# Tuning a minibinder against chitooligosaccharide deacetylase

The starting design is a 65-residue minibinder that lays two helices and their connecting loop against chitooligosaccharide deacetylase from Serratia marcescens. All structures and changes in binding described here come from computation, not measurement.

Target: MEKLLIVNADDFGLSKGQNYGVIEAYQHGVVSSTTAMVNGGGAQHAAALSRQYPGLPIGLHFVLTHGKPLGAMPSLVNEHGELGKWLWRRAEAGELSLDEIHEELQRQFARFVTLFGRPPTHIDSHHHVHMQPQIYPLVEAFAQAQGLPLRLDREEAKRRELALQTPCSTDAFDAGFYGEMISEALFLQRLARADEQGAESLEMMCHPAFLDATILQSKYCHPRLVELDVLTAPTLKAAIAERGFLLGSFQDL

Starting design: MKKELEEIMEELEELLEIIVKMIDNEDLSASDLRAFRKIQIAIIKAEEPVEAKLEEFDDDDDDDE

The predicted pose of the binder on its target:
Amino acid sequence: MEKLLIVNADDFGLSKGQNYGVIEAYQHGVVSSTTAMVNGGGAQHAAALSRQYPGLPIGLHFVLTHGKPLGAMPSLVNEHGELGKWLWRRAEAGELSLDEIHEELQRQFARFVTLFGRPPTHIDSHHHVHMQPQIYPLVEAFAQAQGLPLRLDREEAKRRELALQTPCSTDAFDAGFYGEMISEALFLQRLARADEQGAESLEMMCHPAFLDATILQSKYCHPRLVELDVLTAPTLKAAIAERGFLLGSFQDL
Amino acid sequence: MKKELEEIMEELEELLEIIVKMIDNEDLSASDLRAFRKIQIAIIKAEEPVEAKLEEFDDDDDDDE
């Protein structure tokens, strides 16, 4: 039996360059799934593009660490009303409001439906915030109530001793196609790792993008363009198939 | 050599900025995107060896006057 590979491009909606990178990697590469930041500066542009590519599965990329929340979140925003990575520090300090996080998840889900005209195909999160132990039960319960698959790093879940309630997800999740050493060899190495672990389904995270003004200001900048180049390499689809993987989406679970 | 490599880097960044402005300000076709991907990749690949050579001079320049 062939193994399922989901290549999910994160950060759809961040900017026009990110959006175009996702579309290019879907149309001419191995990206088979994406997740959208509905509070991103390119969210409207992403929604417009999605209508030209109705076959692209689009999930919700829940955001608590970037931009502004859709509604009031006094426990998480700074003095300018912005979200940021100080979420981790506030979680350690016992300062998270789960009510605020739940309300914001509902708002981002509702905005996703407004923008794209359909429910998301799955849920994940920017900077993996949903894997934070205080947040995880809330997001898992929400996904189950919506009948949606959820990104799950099972190794991280085990390390954090999360109590999983049988979420719909892949056997393995890989975040290792990332950083300053992006190559086709690295991509294939991550497939081999999942295969050695006996996974019959794998999600590979990626961030293909063109360089635009927003991406040039990001700490993860040039590698996004290298990811786009690798993910569109003419040899990669055959290399994936040779290793016993079939490209698909969370809808194939 | 250092000054010339710095000038080359500036020229490459100016070329990149032209593409950045088009991405930011225009609705691009699939054909435009395929061309722009190749162009942006070529630019950042050209920058890599220039940066590597410039780093060799940075070790020598840390002992400023």
């Amino acid at each position: 039996m062939e193994k399922l590979l989901i290549v999910n491009a994160d950060d759809f909606g961040l900017s026009k360059g990110q959006n175009y990178g996702v579309i290019e990697a879907y149309q001419h590469g191995v990206v088979s799934s994406t997740t959208a930041m509905v509070n991103g500066g390119g969210a409207q542009h992403a929604a417009a593009l999605s209508r030209q590519y109705p076959g692209l599965p689009i999930g919700l990329h829940f955001v608590l660490t970037h931009g502004k929340p859709l509604g009031a979140m006094p426990s998480l925003v700074n003095e300018h009303g912005e979200l940021g990575k100080w979420l981790w520090r506030r979680a350690e300090a016992g300062e998270l409001s789960l009510d605020e996080i739940h309300e914001e998840l509902q708002r981002q889900f509702a905005r996703f439906v407004t923008l794209f005209g359909r429910p998301p195909t799955h849920i994940d999160s920017h900077h993996h915030v949903h894997m934070q132990p205080q947040i995880y039960p809330l997001v898992e319960a929400f996904a189950q109530a919506q009948g949606l698959p959820l990104r799950l790093d099972r190794e991280e879940a085990k390390r954090r001793e999360l109590a999983l309630q049988t979420p719909c997800s892949t056997d393995a999740f890989d975040a290792g196609f990332y950083g300053e050493m992006i190559s086709e060899a690295l991509f294939l190495q991550r497939l081999a790792r999942a295969d050695e672990q006996g996974a019959e389904s794998l999600e590979m995270m990626c961030h293909p993008a063109f360089l635009d003004a927003t991406i040039l200001q990001s700490k993860y900048c040039h590698p996004r363009l290298v990811e786009l180049d690798v993910l569109t390499a003419p040899t990669l689809k055959a290399a994936i198939a040779e290793r016993g993987f079939l490209l698909g989406s969370f809808q194939d679970l | 050599m250092k000054k010339e490599l710095e000038e080359i880097m500036e020229e490459l960044e100016e070329l990149l900025e032209i593409i950045v402005k088009m991405i930011d300000n225009e609705d691009l076709s699939a054909s435009d995107l395929r061309a722009f991907r190749k162009i942006q990749i070529a630019i950042i690949k050209a920058e890599e060896p220039v940066e590597a050579k410039l780093e060799e001079f940075d070790d020598d320049d840390d002992d400023d006057e």

On the binder's first helix, Leu16, Val20 and Ile23 cover the target's Phe210–Asp212 loop and its neighbors. The connecting loop meets target Lys16 and Tyr20. On the second helix, Leu33 rests on target Tyr20 and Phe210, Arg37 forms salt bridges with target Glu24 and Asp229, and Gln40 hydrogen-bonds to the backbone of target Leu211. Binder Ile41 and Ile44 both lean on target Leu225.

Each variant is compared with the parent sequence, meaning the best design so far.

## E17A and A30H

What does an alanine in the first helix, with a histidine in the second, do? The pair is predicted to be helpful and enters the parent sequence. Binder Ala30 has no steady contact, whereas His30 hydrogen-bonds to target Glu24 and His28 and packs against the latter. Removing binder Glu17 costs only a glancing touch on target Leu216. The polar ring seems the likelier contributor, though neither mutation is tested alone.

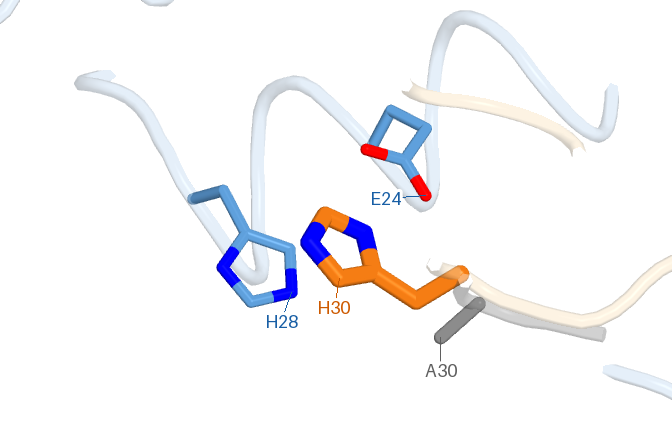
A30H is shown near target Glu24 and His28, with the old side chain gray, the new one orange and target residues blue. Each close-up shows one of several predicted models, with close polar atoms joined by dashes; some don't hold up in repeat predictions, and the text doesn't count them.

## E47I and E48F

Should two second-helix glutamates become hydrophobic? This variant scores below the parent sequence. Binder Phe48 gains packing on target His222, while Ile47 loses the glutamate's faint contact with that ring. The exchange does not explain the decline.

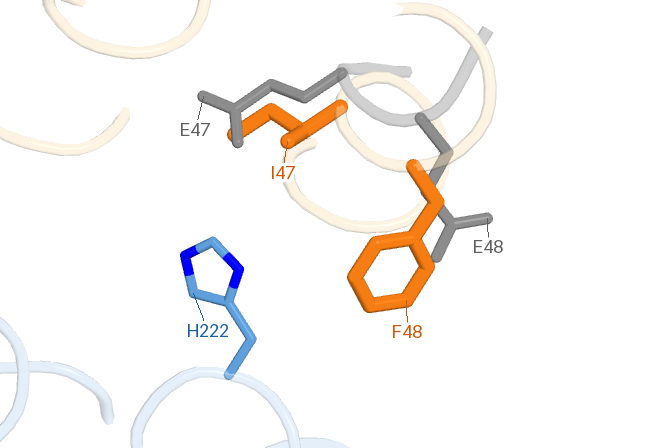
E48F and E47I appear with target His222.

## L16I, D60R and E65N

How does a leucine isomer fare alongside two mutations near the C-terminus? The variant is predicted to bind more weakly. Binder positions 60 and 65 make no lasting contact either way. Binder Ile16 keeps target Leu211 and adds Leu216, but binder Val20 loses Leu216, and binder Asp24 loses its hydrogen bond to the target's Ala213 backbone. Branching close to the backbone may unsettle these neighbors.

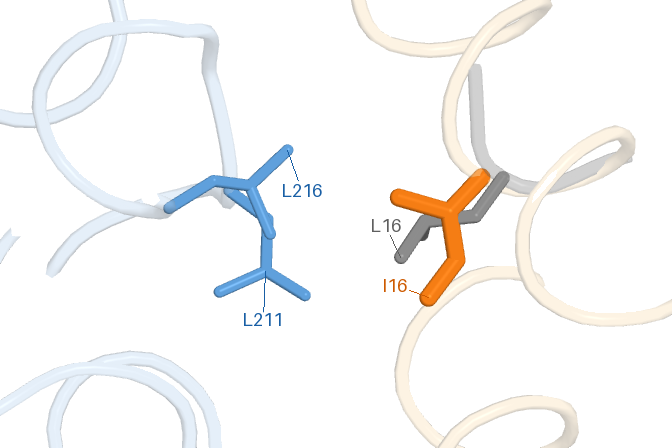
L16I is drawn with target Leu211 and Leu216.

## L33Y, F36V, I44H and E47T

What follows from reworking the length of the second helix? The calculation strongly disfavors it. Binder Tyr33 keeps target Tyr20 but trades target Phe210 for target Ile23, while binder His30 loses its hydrogen bonds. Binder Val36 and His44 retain their partners, and Thr47 has none. The bulkier tyrosine may disturb the packing around it.

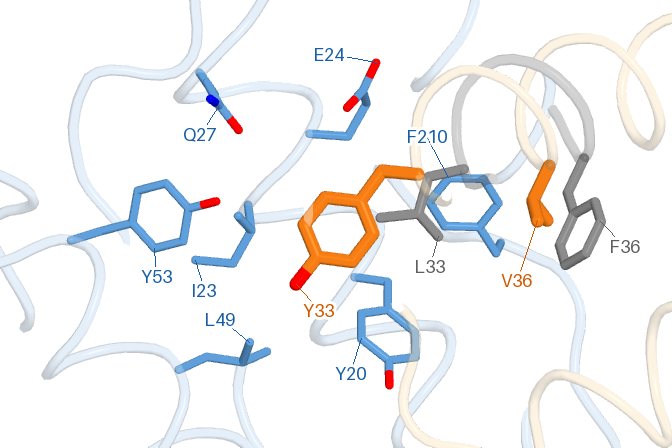
L33Y and F36V appear among target residues including Tyr20, Ile23, Glu24 and Phe210.

## H30Q, L33F, Q40L and I41F

How does a more hydrophobic second helix perform? It scores far below the parent sequence, and the model cannot place it reliably. The mutations replace binder His30 and Gln40, both hydrogen-bonded to the target, and enlarge two packing residues. Without a dependable structure, the cause stays open.

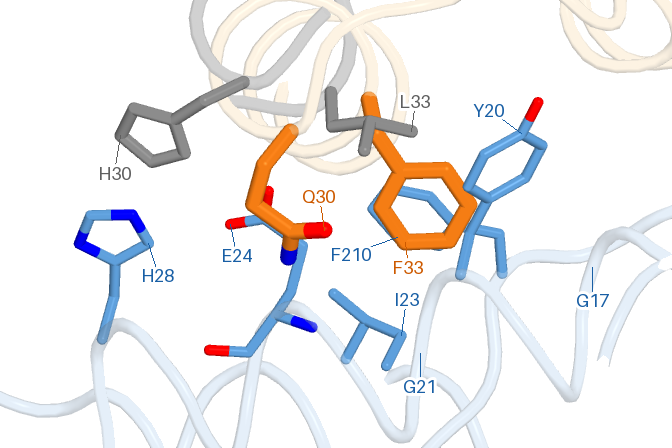
L33F and H30Q, overlaid on the earlier design's pose, appear near target Tyr20, Glu24, His28 and Phe210.

## V20L, I23F, F36L and R37H

What if the first helix gains bulk while the second sheds some? This is computed to be very unfavorable, and no trustworthy arrangement emerges. In the parent sequence, binder Ile23, Phe36 and Arg37 all touch target Phe210, and binder Val20 rests on target Asp212. Reshaping them together may spoil the fit around that loop.

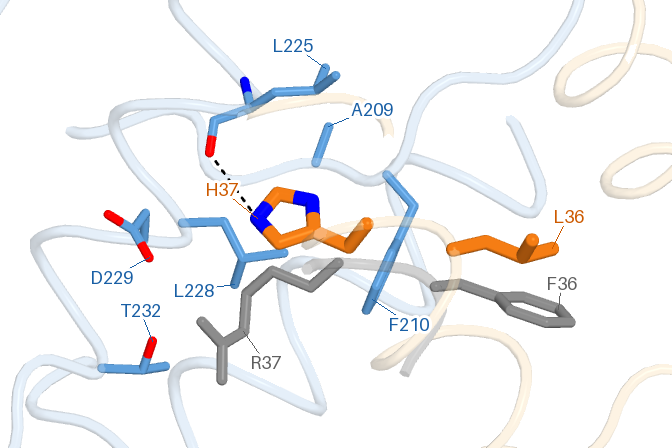
R37H and F36L are shown with target Phe210, Leu225, Leu228 and Asp229.

## L16I, Q40E and I44V

Do three conservative-looking swaps matter? Together they are predicted to be very harmful. Binder Ile16 still touches target Leu211, and Glu40 keeps the backbone hydrogen bond there, but the shorter Val44 no longer reaches target Leu225. That lost packing, or a new charge between target leucines, could be responsible.

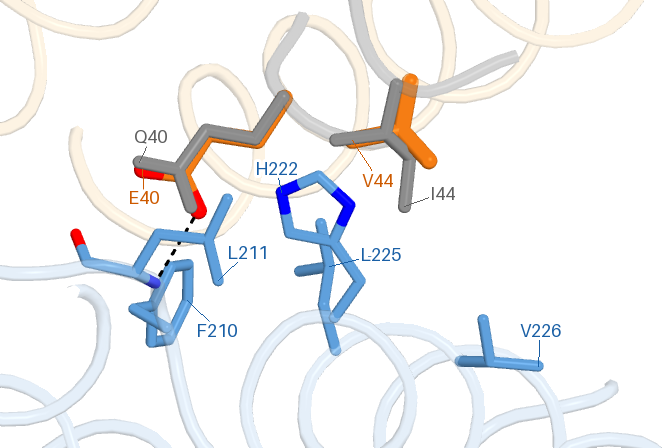
Q40E and I44V appear with target Phe210, Leu211, His222 and Leu225.

## E14A, V20A and Q40M

How about two first-helix alanines and a second-helix methionine? The set is disfavored by the calculation. Binder Met40 adds packing on target Phe210 but cannot reproduce glutamine's hydrogen bond to target Leu211, a plausible cost. Binder Ala20 lets go of target Ala213, and binder Ile23 and Phe36 come off target Phe210. Binder position 14 has no steady partner before or after.

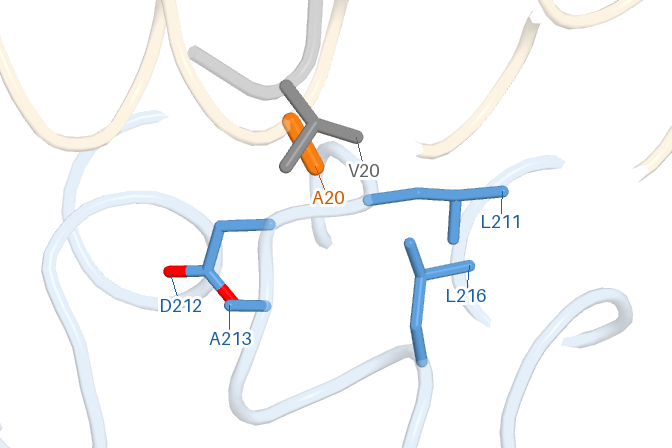
V20A is drawn beside target Leu211, Asp212, Ala213 and Leu216.

## I23V, R37V and I41V

What happens when three side chains shrink to valine? Weaker binding is predicted. Binder Val23 loses target Tyr20, Val37 keeps its packing but drops the salt bridge to target Asp229, and Val41 holds the same partners. The smaller residues may collectively fill the interface less well.

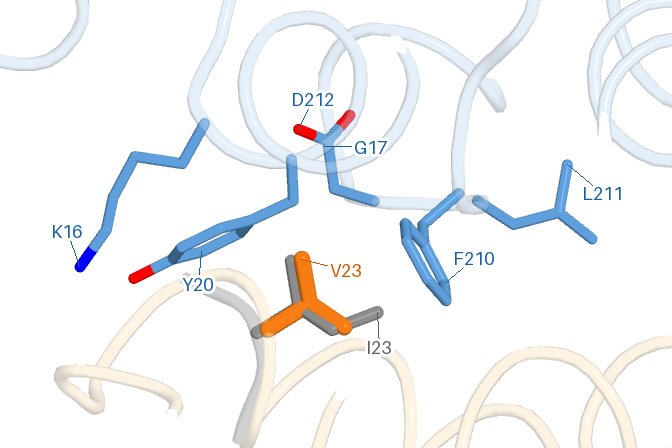
I23V appears with target Lys16, Tyr20, Phe210 and Asp212.

## V20A, E26Y, A35I and E47I

How do two familiar mutations behave with a loop tyrosine and another isoleucine? This variant is predicted to bind more tightly and becomes the parent sequence. Binder Tyr26 adds a backbone hydrogen bond with target Lys16 to the existing one with target Tyr20. Binder Ile47 now packs against target His222, which glutamate only grazes. Binder Ala20 keeps just target Asp212, and Ile35 has no steady contact. V20A and E47I also occur in disfavored variants, so the accompanying mutations evidently matter.

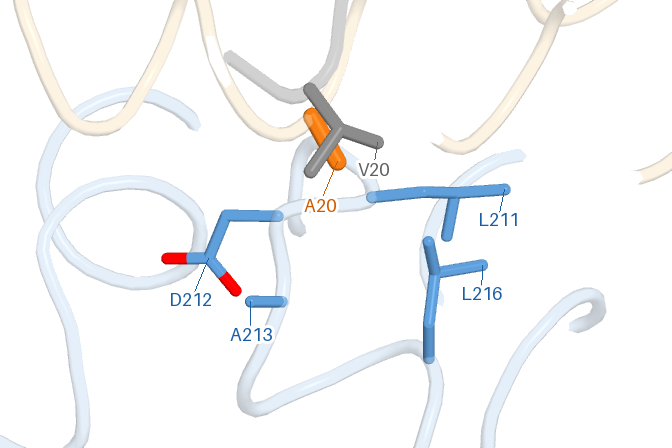
V20A is shown with target Leu211, Asp212, Ala213 and Leu216.

## A20E, L28I, R37Y and I41V

What comes of adding an acid, removing an arginine and altering two aliphatic residues? The result scores far below the parent sequence, with no reliable binding geometry. Binder Ala20 sits on target Asp212, so a glutamate there might be repelled. The other mutations alter residues lying on target Tyr20, Phe210 and Leu225, and could also contribute.

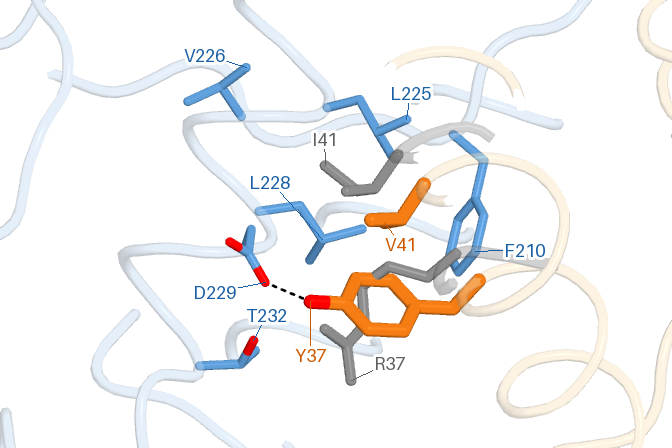
R37Y and I41V appear with target Phe210, Leu225, Leu228 and Asp229.

## I23V and I41F

What if one isoleucine shrinks and another becomes aromatic? The pair is predicted to be harmless, scoring about level, and the parent sequence stays. Binder Val23 gives up target Phe210 and a backbone hydrogen bond with target Lys16, while Phe41 adds target Val226 to its contacts. Loss and gain may cancel, or both may be small.

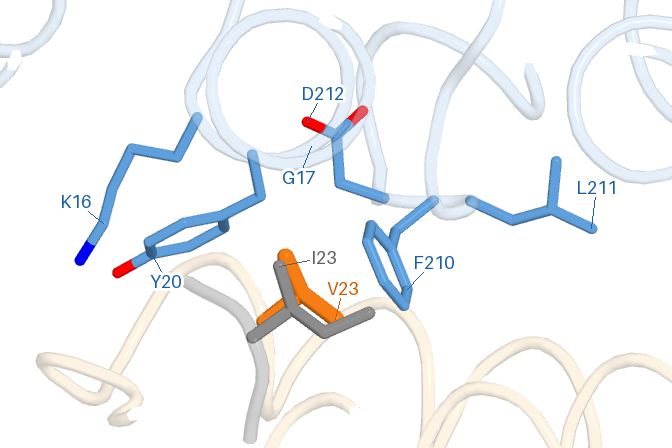
I23V is drawn among target Lys16, Tyr20, Phe210 and Asp212.

## A20Y, I23K, H30Y and I44L

How do two tyrosines, a lysine and a leucine fare? They are computed to be highly unfavorable, and the binder's placement becomes uncertain. Binder Lys23 would bring charge to where isoleucine meets target Tyr20 and Phe210, and binder Tyr30 might not reproduce histidine's hydrogen bonds. Both ideas remain conjecture.

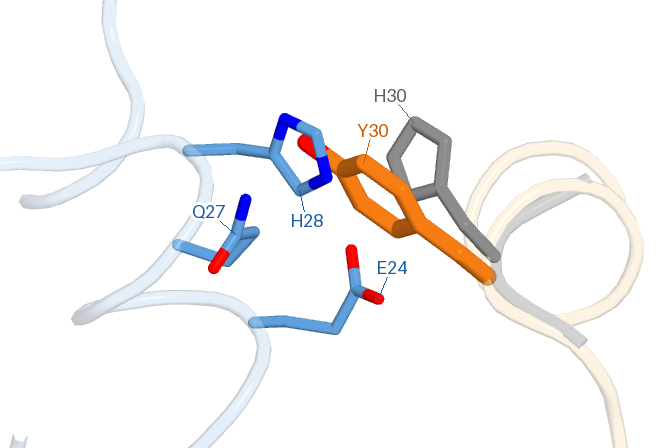
H30Y, overlaid on the earlier design's pose, appears with target Glu24, Gln27 and His28.

## D24R, Y26F, L33Y and I41M

What does a first-helix charge reversal do in this company? The calculation strongly disfavors the combination, and the binder shifts. Binder Asp24 lies near the like-charged target Asp212, but it also hydrogen-bonds with target Lys16 and Ala213, whereas Arg24 merely brushes target Ala213 and Leu216. Binder Phe26 loses its backbone hydrogen bonds too. New contacts from binder Tyr33 to target Asp212 and binder Met41 to target Val226 apparently do not compensate.

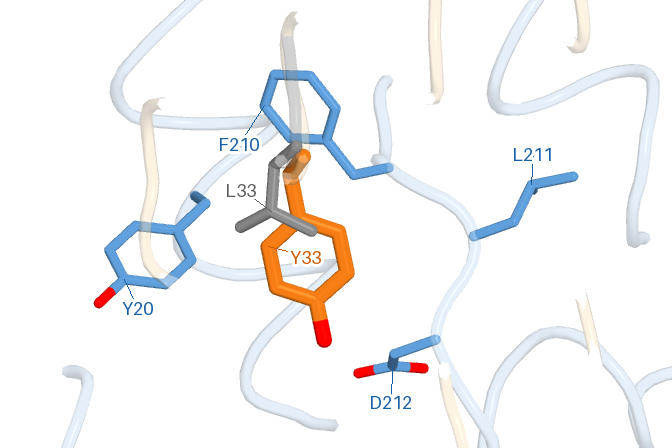
L33Y is shown with target Tyr20, Phe210, Leu211 and Asp212, the old binder overlaid on the new pose.

## A20M, I23T, F36Y and R37N

How does a methionine work with three neutral polar residues? Much weaker binding is predicted, and the complex cannot be modelled with confidence. Binder positions 23, 36 and 37 surround target Phe210 in the parent sequence, and the replacements may cover that ring poorly. Binder Met20 might also crowd the target near Asp212.

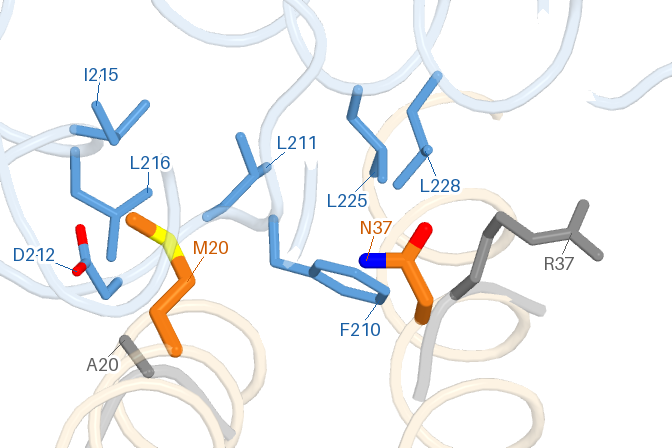
R37N and A20M, overlaid on the earlier design's pose, appear with target Phe210, Asp212, Leu216 and Leu228.

## E11A, R37F and I41F

What about two phenylalanines a turn apart, plus a first-helix alanine? The calculation favors them, and all three join the parent sequence. Binder Phe37 forfeits the salt bridge to target Asp229 but packs against it and Leu225, while keeping target Phe210 and Leu228. Binder Phe41 again reaches target Val226, and Ala11 makes no steady contact. Broader nonpolar packing may outweigh the lost ion pair, though no mutation is isolated.

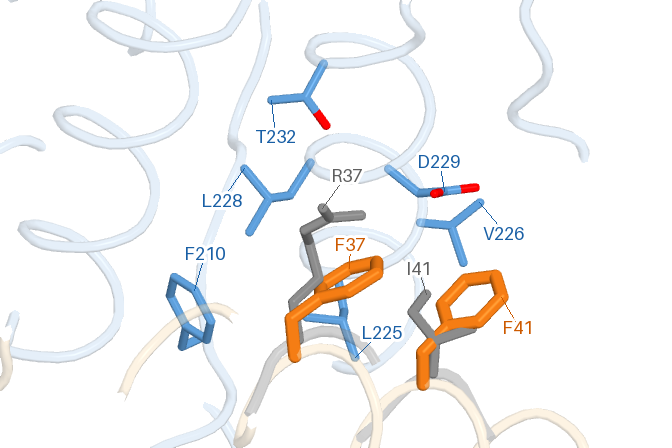
R37F and I41F appear with target Phe210, Leu225, Val226, Leu228 and Asp229.

## A20K and I47V

What do a first-helix lysine and a second-helix valine bring? They are predicted to be very harmful, so the parent sequence stands. Binder Lys20 adds target Ala213 and touches target Asp212 without forming a salt bridge, while binder Asp24 loses its hydrogen bond to Ala213. Binder Val47 still meets target His222. The long lysine may crowd this site despite its complementary charge.

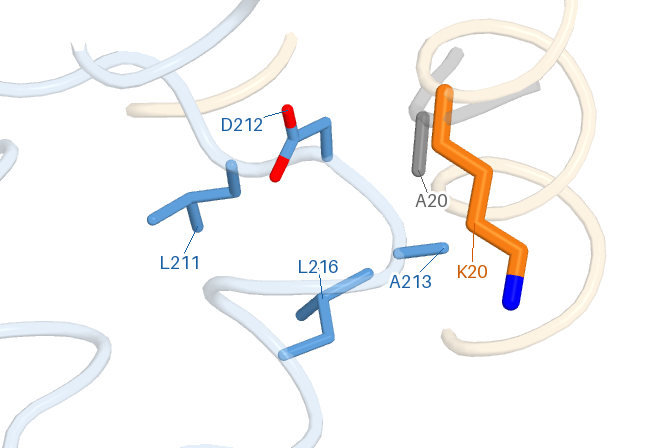
A20K is drawn with target Leu211, Asp212, Ala213 and Leu216.

## The resulting design

The best design carries E11A, E17A, V20A, E26Y, A30H, A35I, R37F, I41F and E47I. It scores far above the start, and its interface is predicted with confidence.

Final design: MKKELEEIMEALEELLAIIAKMIDNYDLSHSDLRIFFKIQFAIIKAIEPVEAKLEEFDDDDDDDE

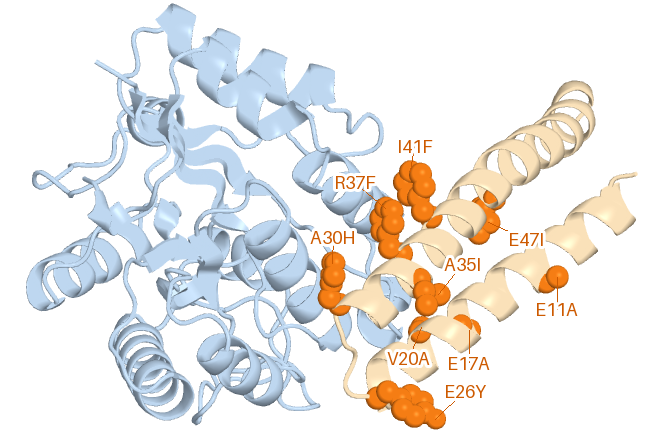
The whole complex shows the target in pale blue and the binder in pale orange, with side chains that differ from the start as orange spheres.

## What this target wants

Because the mutations come in groups, preferences at single positions are inferences. Along the binder's second helix, the predictions favor a nonpolar face: Leu33 against target Tyr20 and Phe210, phenylalanines at 37 and 41 over the target's Leu225–Asp229 stretch, and isoleucines at 44 and 47 beside target His222. They also favor well-placed polar side chains, with binder His30 bonding to target Glu24 and His28, and binder Gln40 to the target's Leu211 backbone.

On the binder's first helix, they favor a small residue at 20, an aliphatic one at 23, and Asp24 for its bond to target Ala213. The binder's loop contributes backbone hydrogen bonds from positions 26 and 28 to the target's Lys16 and Tyr20 patch.

The predictions argue against combinations that put anything larger than valine at binder position 20, an aromatic ring at 33 or a polar residue at 23, or that replace His30, Gln40 or Ile44. They also caution against relying on charge matching alone, since both variants that place a positive residue near target Asp212 score far below their parent sequences.